A nanobody binder for a colicin immunity protein

The target was a colicin immunity protein from the Rhizobium/Agrobacterium group, possibly a single domain of it. The site spanned several strands and adjoining loops, combining hydrophobic side chains with a run of acidic ones.

Target sequence: MSIYGHWEVHVDAEDFFRMKRISITPDAAVEVCRLATERGLLISRIEGGLGDARGFESRLDCIWDGDDPPVDCHRMHQNNFHAATYVREKAGSHNAFVILAVPFDRTG

Starting nanobody: DVQLVESGGGVVQPGGSLRLSCVASGYIFSHISFGWYRQAPGKEREKVAHIAINGSTKYADSAKGRFTISRDESKNTVYLQMNSLRPEDTAAYYCRAWPAFTFEYYWGQGTLVTVSS

Predicted structure:
Amino acid sequence: MSIYGHWEVHVDAEDFFRMKRISITPDAAVEVCRLATERGLLISRIEGGLGDARGFESRLDCIWDGDDPPVDCHRMHQNNFHAATYVREKAGSHNAFVILAVPFDRTG
Amino acid sequence: DVQLVESGGGVVQPGGSLRLSCVASGYIFSHISFGWYRQAPGKEREKVAHIAINGSTKYADSAKGRFTISRDESKNTVYLQMNSLRPEDTAAYYCRAWPAFTFEYYWGQGTLVTVSS
């Protein structure tokens, strides 16, 4: 069930960087986690669930909490790598993800 | 909004133990992931322990083997059991809540732990 109303499920990782709090496909979510490092962003939260044209329903069994800024570049890379791994592991049972990313080098 | 009230801090000798409590209200308790953080004077706040919604736990290296995070849904309370305390554990300890489905997190006001002879 949608708790937040209607959310479009986006297939392009670049939509994440232009828009905030959007639902994206598993492949796009993996790509966001990879691209976040070069953009100086630390993945701080992932919520996965079931999304369709009517909305996105977060699932309690697909919630990931990342590191907190500030961190150094190595830690940001490790964190974002683990985030991508988490998405891959959950992609078999979840078809949409929402990601929160924050600047790596300062308290948000 | 989630409200968090920490308690259980105090003054303890090195090698001693304390149990911190964090009572949460304002959201379904079982849908919240929690962390304990600490901040010593002049230092940045650091994560000490985390408990996910599914019950899995993670610890900072400085806490492994000495600290245990747990929760009791019947009391809407998260605990941090701290054993073998050292002077470098002296800090303000904060509970943080990350409720699912809200994309917001909340902090308590903290409880002070002082470890000294």

All structures and outcomes were computed rather than measured, so every effect on binding is a prediction. Numbering is sequential along each chain and follows no antibody scheme.

In the starting design, which served as the first lead, binder Ser33 and His50 hydrogen-bonded to target Asp65, while binder Tyr37, Lys47 and Arg96 engaged target Asp68. From CDR3, Trp98 and Phe101 made backbone hydrogen bonds to target Arg45 and Glu47, respectively. Each mutant of the binder was built on the current lead and compared with it, and only favored changes were kept.

1. Ser33His with Phe101Leu made little difference to the calculation. In CDR1, His33 traded the bond to target Asp65 for bonds to Arg45 and Glu47. Leu101 kept the backbone bond to target Glu47 but moved from Ser58 and Leu60 to Ile3, Phe56 and Val98. The pose shifted, bringing binder Asn54 onto target Leu60 and Ile63 and breaking binder Trp98's backbone bond, so gains may have offset losses.

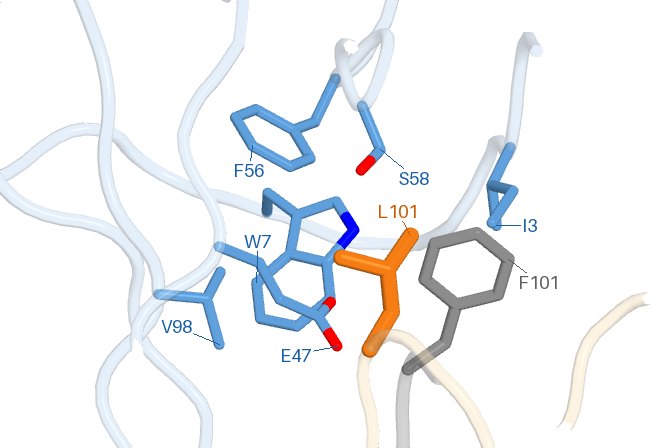
Phe101Leu near target Ile3, Phe56 and Val98, with the old binder laid onto the new pose (old side chain gray, new orange, target residues blue). Throughout, dashed lines are the polar contacts of just the one model drawn; a bond that most other predictions lack is treated as absent in the text.

2. Pro99Ala with Thr102Lys, both in CDR3, was disfavored. Pro99 had only grazed target Arg45 and Glu47, and Thr102 had made no lasting contact. The mutant could not be placed reliably, and the old contacts did not explain the loss.

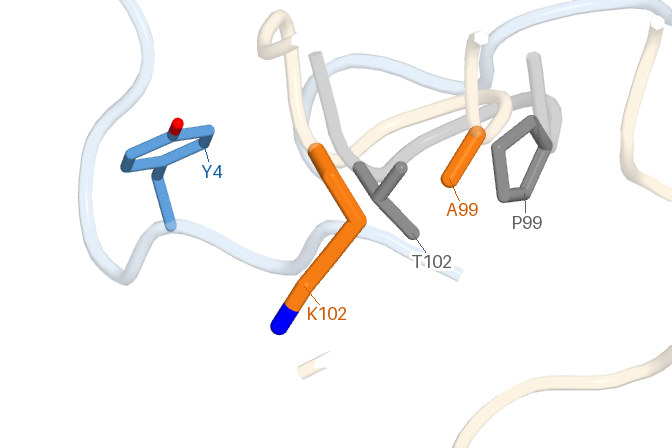
Pro99Ala and Thr102Lys with target Tyr4.

3. Ser33His with Ala100Ile was strongly disfavored and gave no dependable pose. Ser33 had bonded to target Asp65, while Ala100 in CDR3 had brushed target Arg45, Glu47, Leu60 and Ile63. Since the first mutant tolerated His33, crowding by isoleucine was plausible, though it was not tested alone.

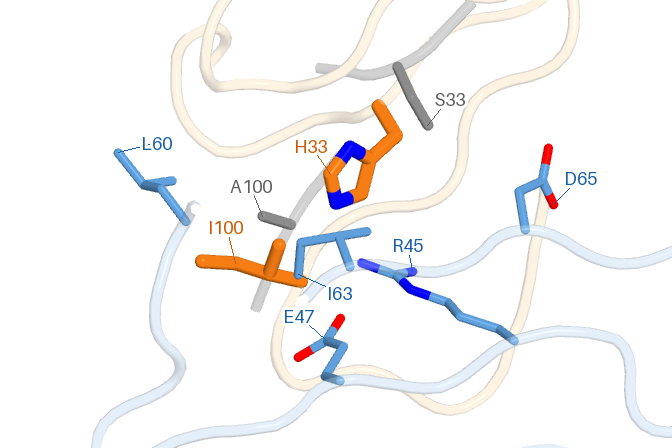
Ser33His and Ala100Ile among target Arg45, Glu47, Leu60, Ile63 and Asp65.

4. Ser33Met with Arg96Leu was heavily disfavored by the calculation. Nonpolar side chains replaced a hydrogen-bond partner of target Asp65 and the CDR3 salt-bridge partner of target Asp68. The pose was uncertain, but depriving these carboxylates of partners was a likely cost.

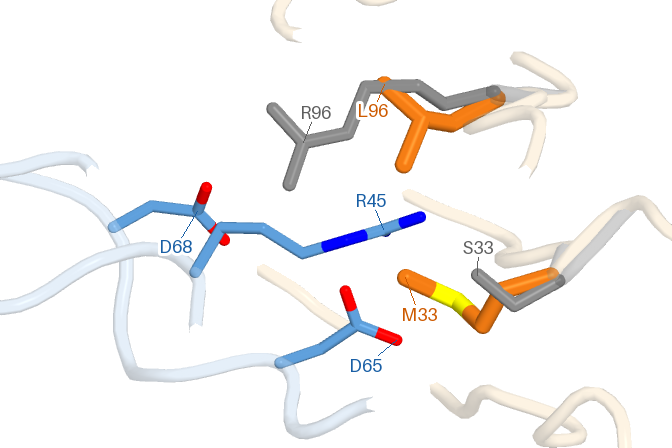
Ser33Met and Arg96Leu laid onto the earlier pose, with target Asp65 and Asp68.

5. Pro99Leu with Phe101Leu was strongly disfavored. The changes removed the proline beside target Arg45 and the ring resting on target Ser58 and Leu60, and no reliable complex emerged. Leu101 had been tolerated earlier, which cast suspicion on position 99 without isolating it.

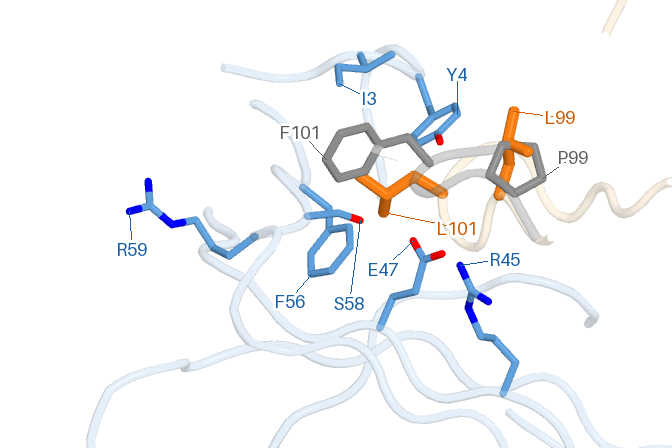
Pro99Leu and Phe101Leu laid onto the earlier pose, with target Arg45, Glu47 and Ser58.

6. For His31Arg, the calculation favored the current lead over the mutant. This CDR1 histidine had lain against target Leu60. Arginine's placement was unresolved, but a long, charged chain may suit that hydrophobic surface less than a compact ring.

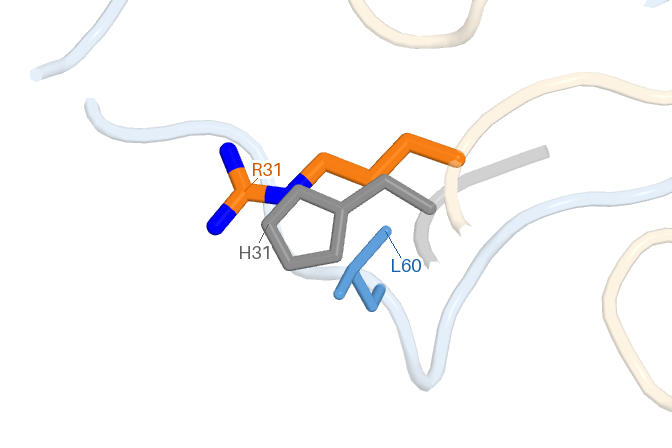
His31Arg beside target Leu60.

7. Pro99Gln was disfavored on its own, and its pose was doubtful. Proline's faint contacts with target Arg45 and Glu47 suggested that its value lay elsewhere, perhaps in restraining the CDR3 backbone.

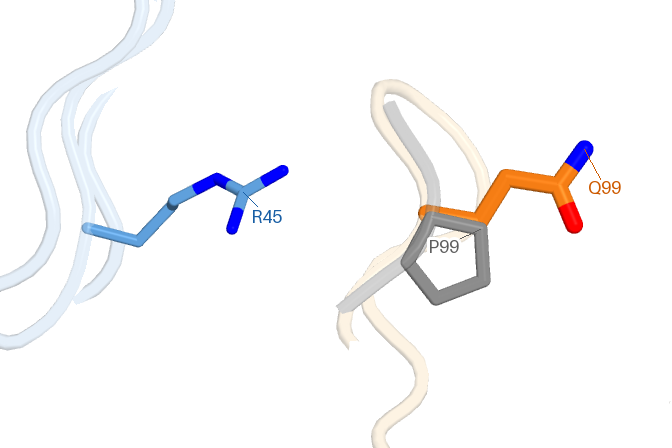
Pro99Gln laid onto the earlier pose, with target Arg45.

8. Ile53Val was neither favored nor disfavored. Shortening this CDR2 side chain reduced packing against target Leu60 to light contact with Leu60 and Ile63, and binder Phe103 came away from target Glu47. That packing apparently mattered little.

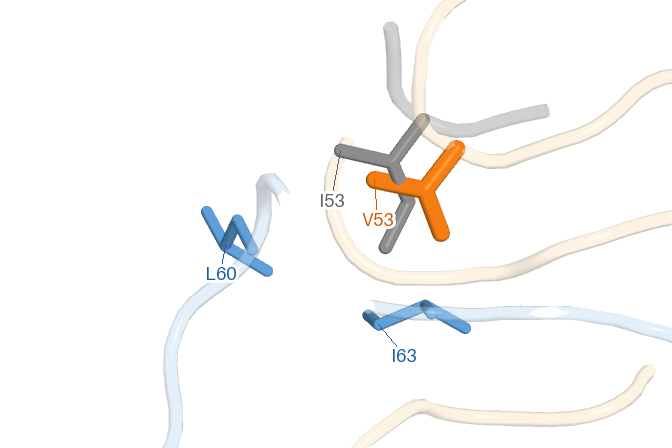
Ile53Val beside target Leu60 and Ile63.

9. Lys58Ser with Phe103Tyr was disfavored by the calculation. Lys58 in CDR2 had skimmed target Trp64 and Asp65, whereas Phe103 in CDR3 had nestled against target Arg21, Glu47 and Val98. Without a trustworthy pose, either the lost charge or the added hydroxyl could have been responsible.

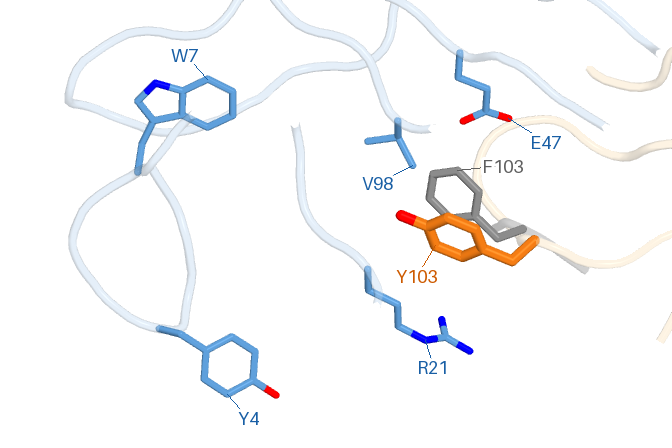
Phe103Tyr near target Arg21, Glu47 and Val98.

10. Arg96Tyr with Phe103Pro was disfavored by a wide margin and could not be positioned with confidence. Tyrosine lacked the charge for the salt bridge to target Asp68. Proline removed the aromatic packing and may have disrupted the backbone bond to target Arg21. Their shares of the loss were not separated.

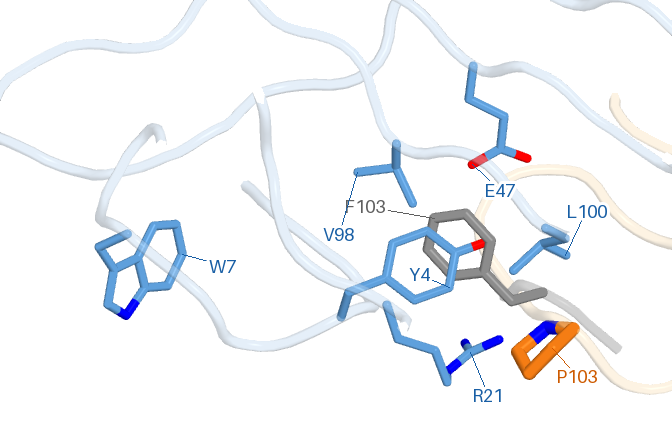
Phe103Pro near target Arg21, Val98 and Leu100.

11. Phe101Leu with Glu104Tyr came out level with the current lead. Leu101 lay against target Ile3 and Ser58 and retained the backbone bond to Glu47, suggesting that a ring was dispensable there. Tyr104 lost glutamate's marginal contact with target Arg21, and binder Lys47 lost its bond to the target Gly66 backbone.

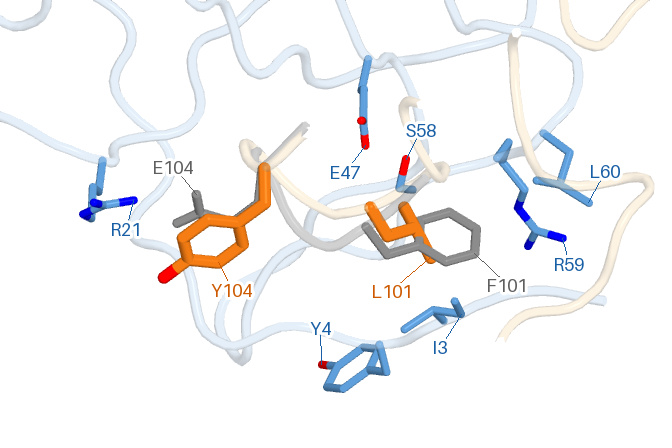
Phe101Leu and Glu104Tyr with target Ile3, Arg21, Glu47 and Ser58.

12. Pro99Ile was strongly disfavored, with no credible pose. Proline's light touch on target Arg45 and Glu47 hardly explained this. Every mutant lacking it had fared worse, consistent with a role in shaping the loop.

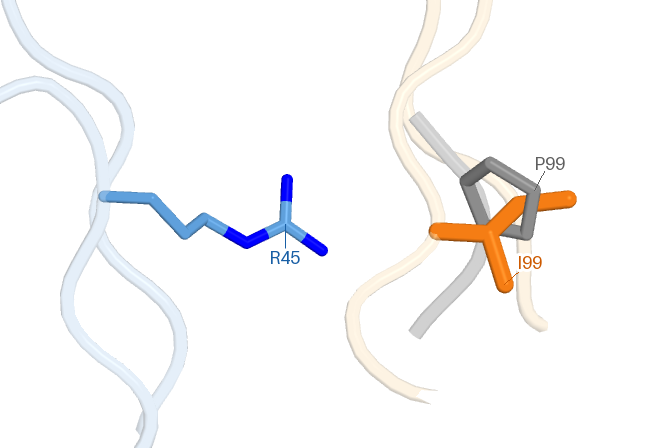
Pro99Ile laid onto the earlier pose, with target Arg45.

13. Phe34Met with Ala52Ser was favored by the calculation and became the current lead. Position 34 in CDR1 made no persistent target contact before or after, while position 52 in CDR2 came just within reach of target Asp65. These contacts explained little, and neither change could be credited alone.

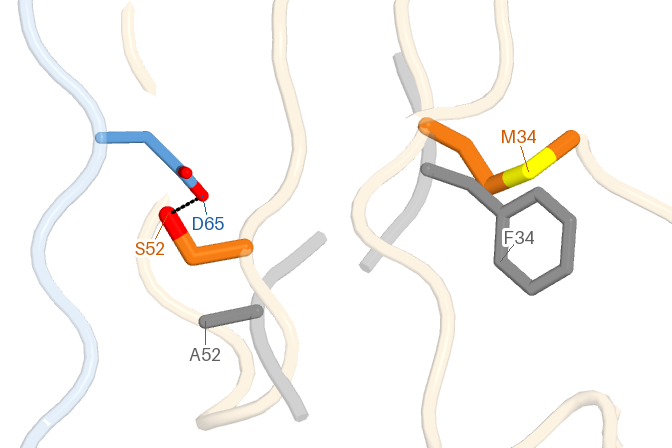
Phe34Met and Ala52Ser with target Asp65.

14. Trp98Arg was favored and carried forward. Tryptophan had rested on target Ser44, Arg45 and Leu100. Arginine kept the packing and backbone bond with Arg45, added hydrogen bonds to the side chain and backbone of Ser44, and formed a salt bridge with target Asp65. These polar gains apparently outweighed the nearby positive charge of Arg45.

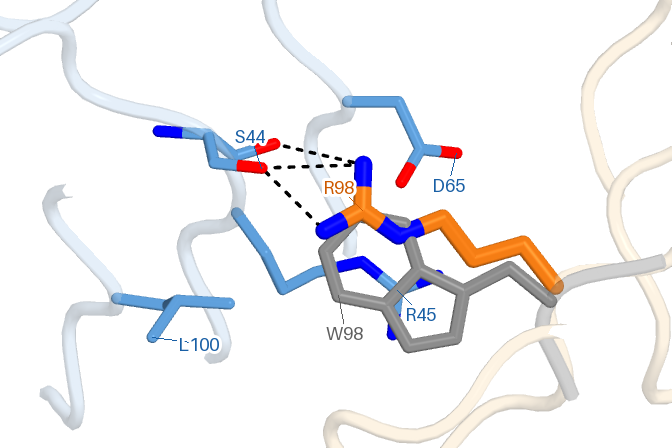
Trp98Arg among target Ser44, Arg45, Asp65 and Leu100.

15. Combining Asn54Asp in CDR2 with Glu104Asp in CDR3 gave a mutant that the calculation favored, and both changes were kept. One added a negative charge and the other shortened an acidic side chain. Neither position engaged the target consistently before or after, leaving the gain unexplained.

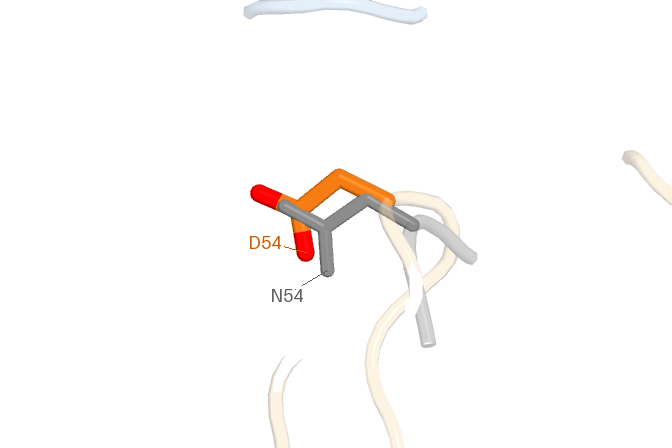
Asn54Asp, with no target residue close enough to draw.

16. Ala100Glu was strongly disfavored. In the current lead, alanine sat against target Ile63. The mutant's pose was unreliable, but a larger, charged group probably fitted poorly there, in line with the crowding proposed for isoleucine.

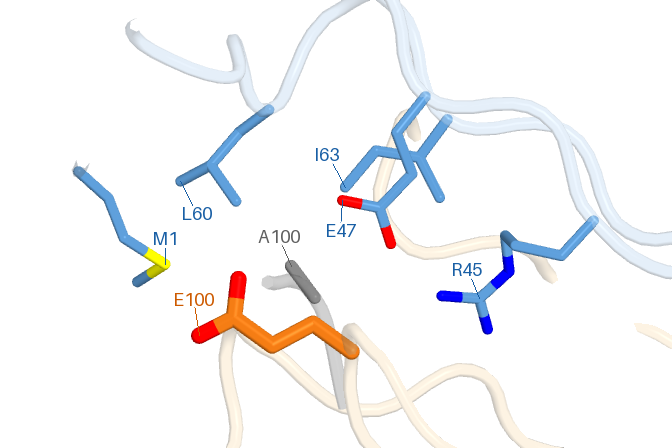
Ala100Glu among target Arg45, Glu47, Leu60 and Ile63.

17. Ile32Leu left the prediction essentially unchanged and was not kept. Neither side chain at this CDR1 position held a target contact, although binder Arg98 lost its backbone bond to target Arg45.

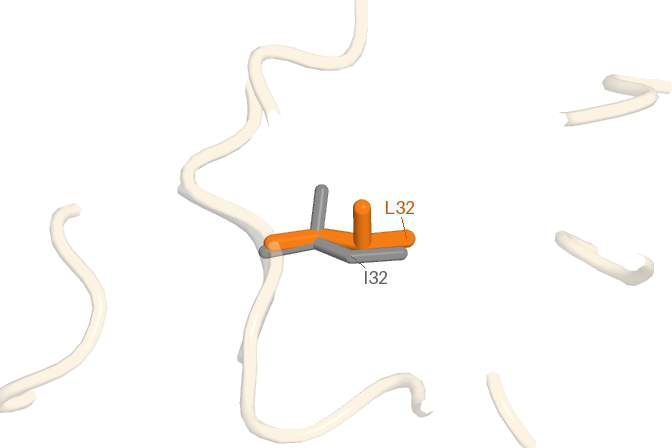
Ile32Leu, with no target residue in drawing range.

18. Tyr105Ser was favored by the calculation and retained. Neither the aromatic ring nor its small polar replacement in CDR3 made stable contact with the target, so the interface offered no direct explanation.

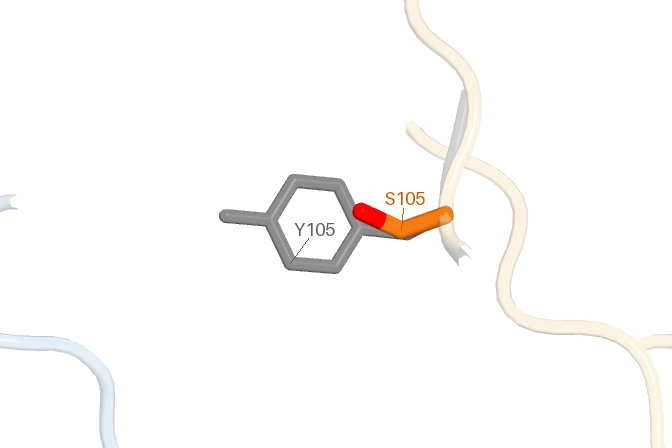
Tyr105Ser, with no target residue near enough to show.

The best design carried Phe34Met, Ala52Ser, Asn54Asp, Trp98Arg, Glu104Asp and Tyr105Ser. It was strongly favored over the start, and its interface was predicted with confidence.

Final nanobody: DVQLVESGGGVVQPGGSLRLSCVASGYIFSHISMGWYRQAPGKEREKVAHISIDGSTKYADSAKGRFTISRDESKNTVYLQMNSLRPEDTAAYYCRARPAFTFDSYWGQGTLVTVSS

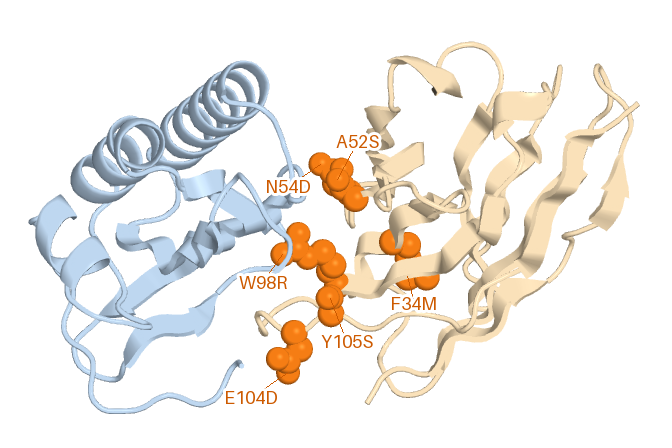
The final complex, with the target pale blue, the binder pale orange and the changed side chains as orange spheres.

Overall, the predictions favored hydrogen-bond donors and positive charges facing the target's acidic stretch. Binder Ser33, His50 and Arg98 met target Asp65, binder Lys58 paired with Asp67, and binder Tyr37, Lys47 and Arg96 held Asp68. Arginine at 98 was the one isolated improvement with clear new contacts.

The target's hydrophobic surface was covered by binder His31 and Phe101 at Leu60, Ile53 and Ala100 at Ile63, and Phe103 at Val98, Ile99 and Leu100. Smaller hydrophobic side chains appeared tolerable at binder positions 53 and 101. The predictions also favored keeping binder position 100 small and keeping Pro99, whose backbone bonded to target Arg45 in the final design. They argued against replacing that proline, placing arginine at 31 or glutamate at 100 and, on the evidence of paired changes only, giving up Arg96 or Phe103.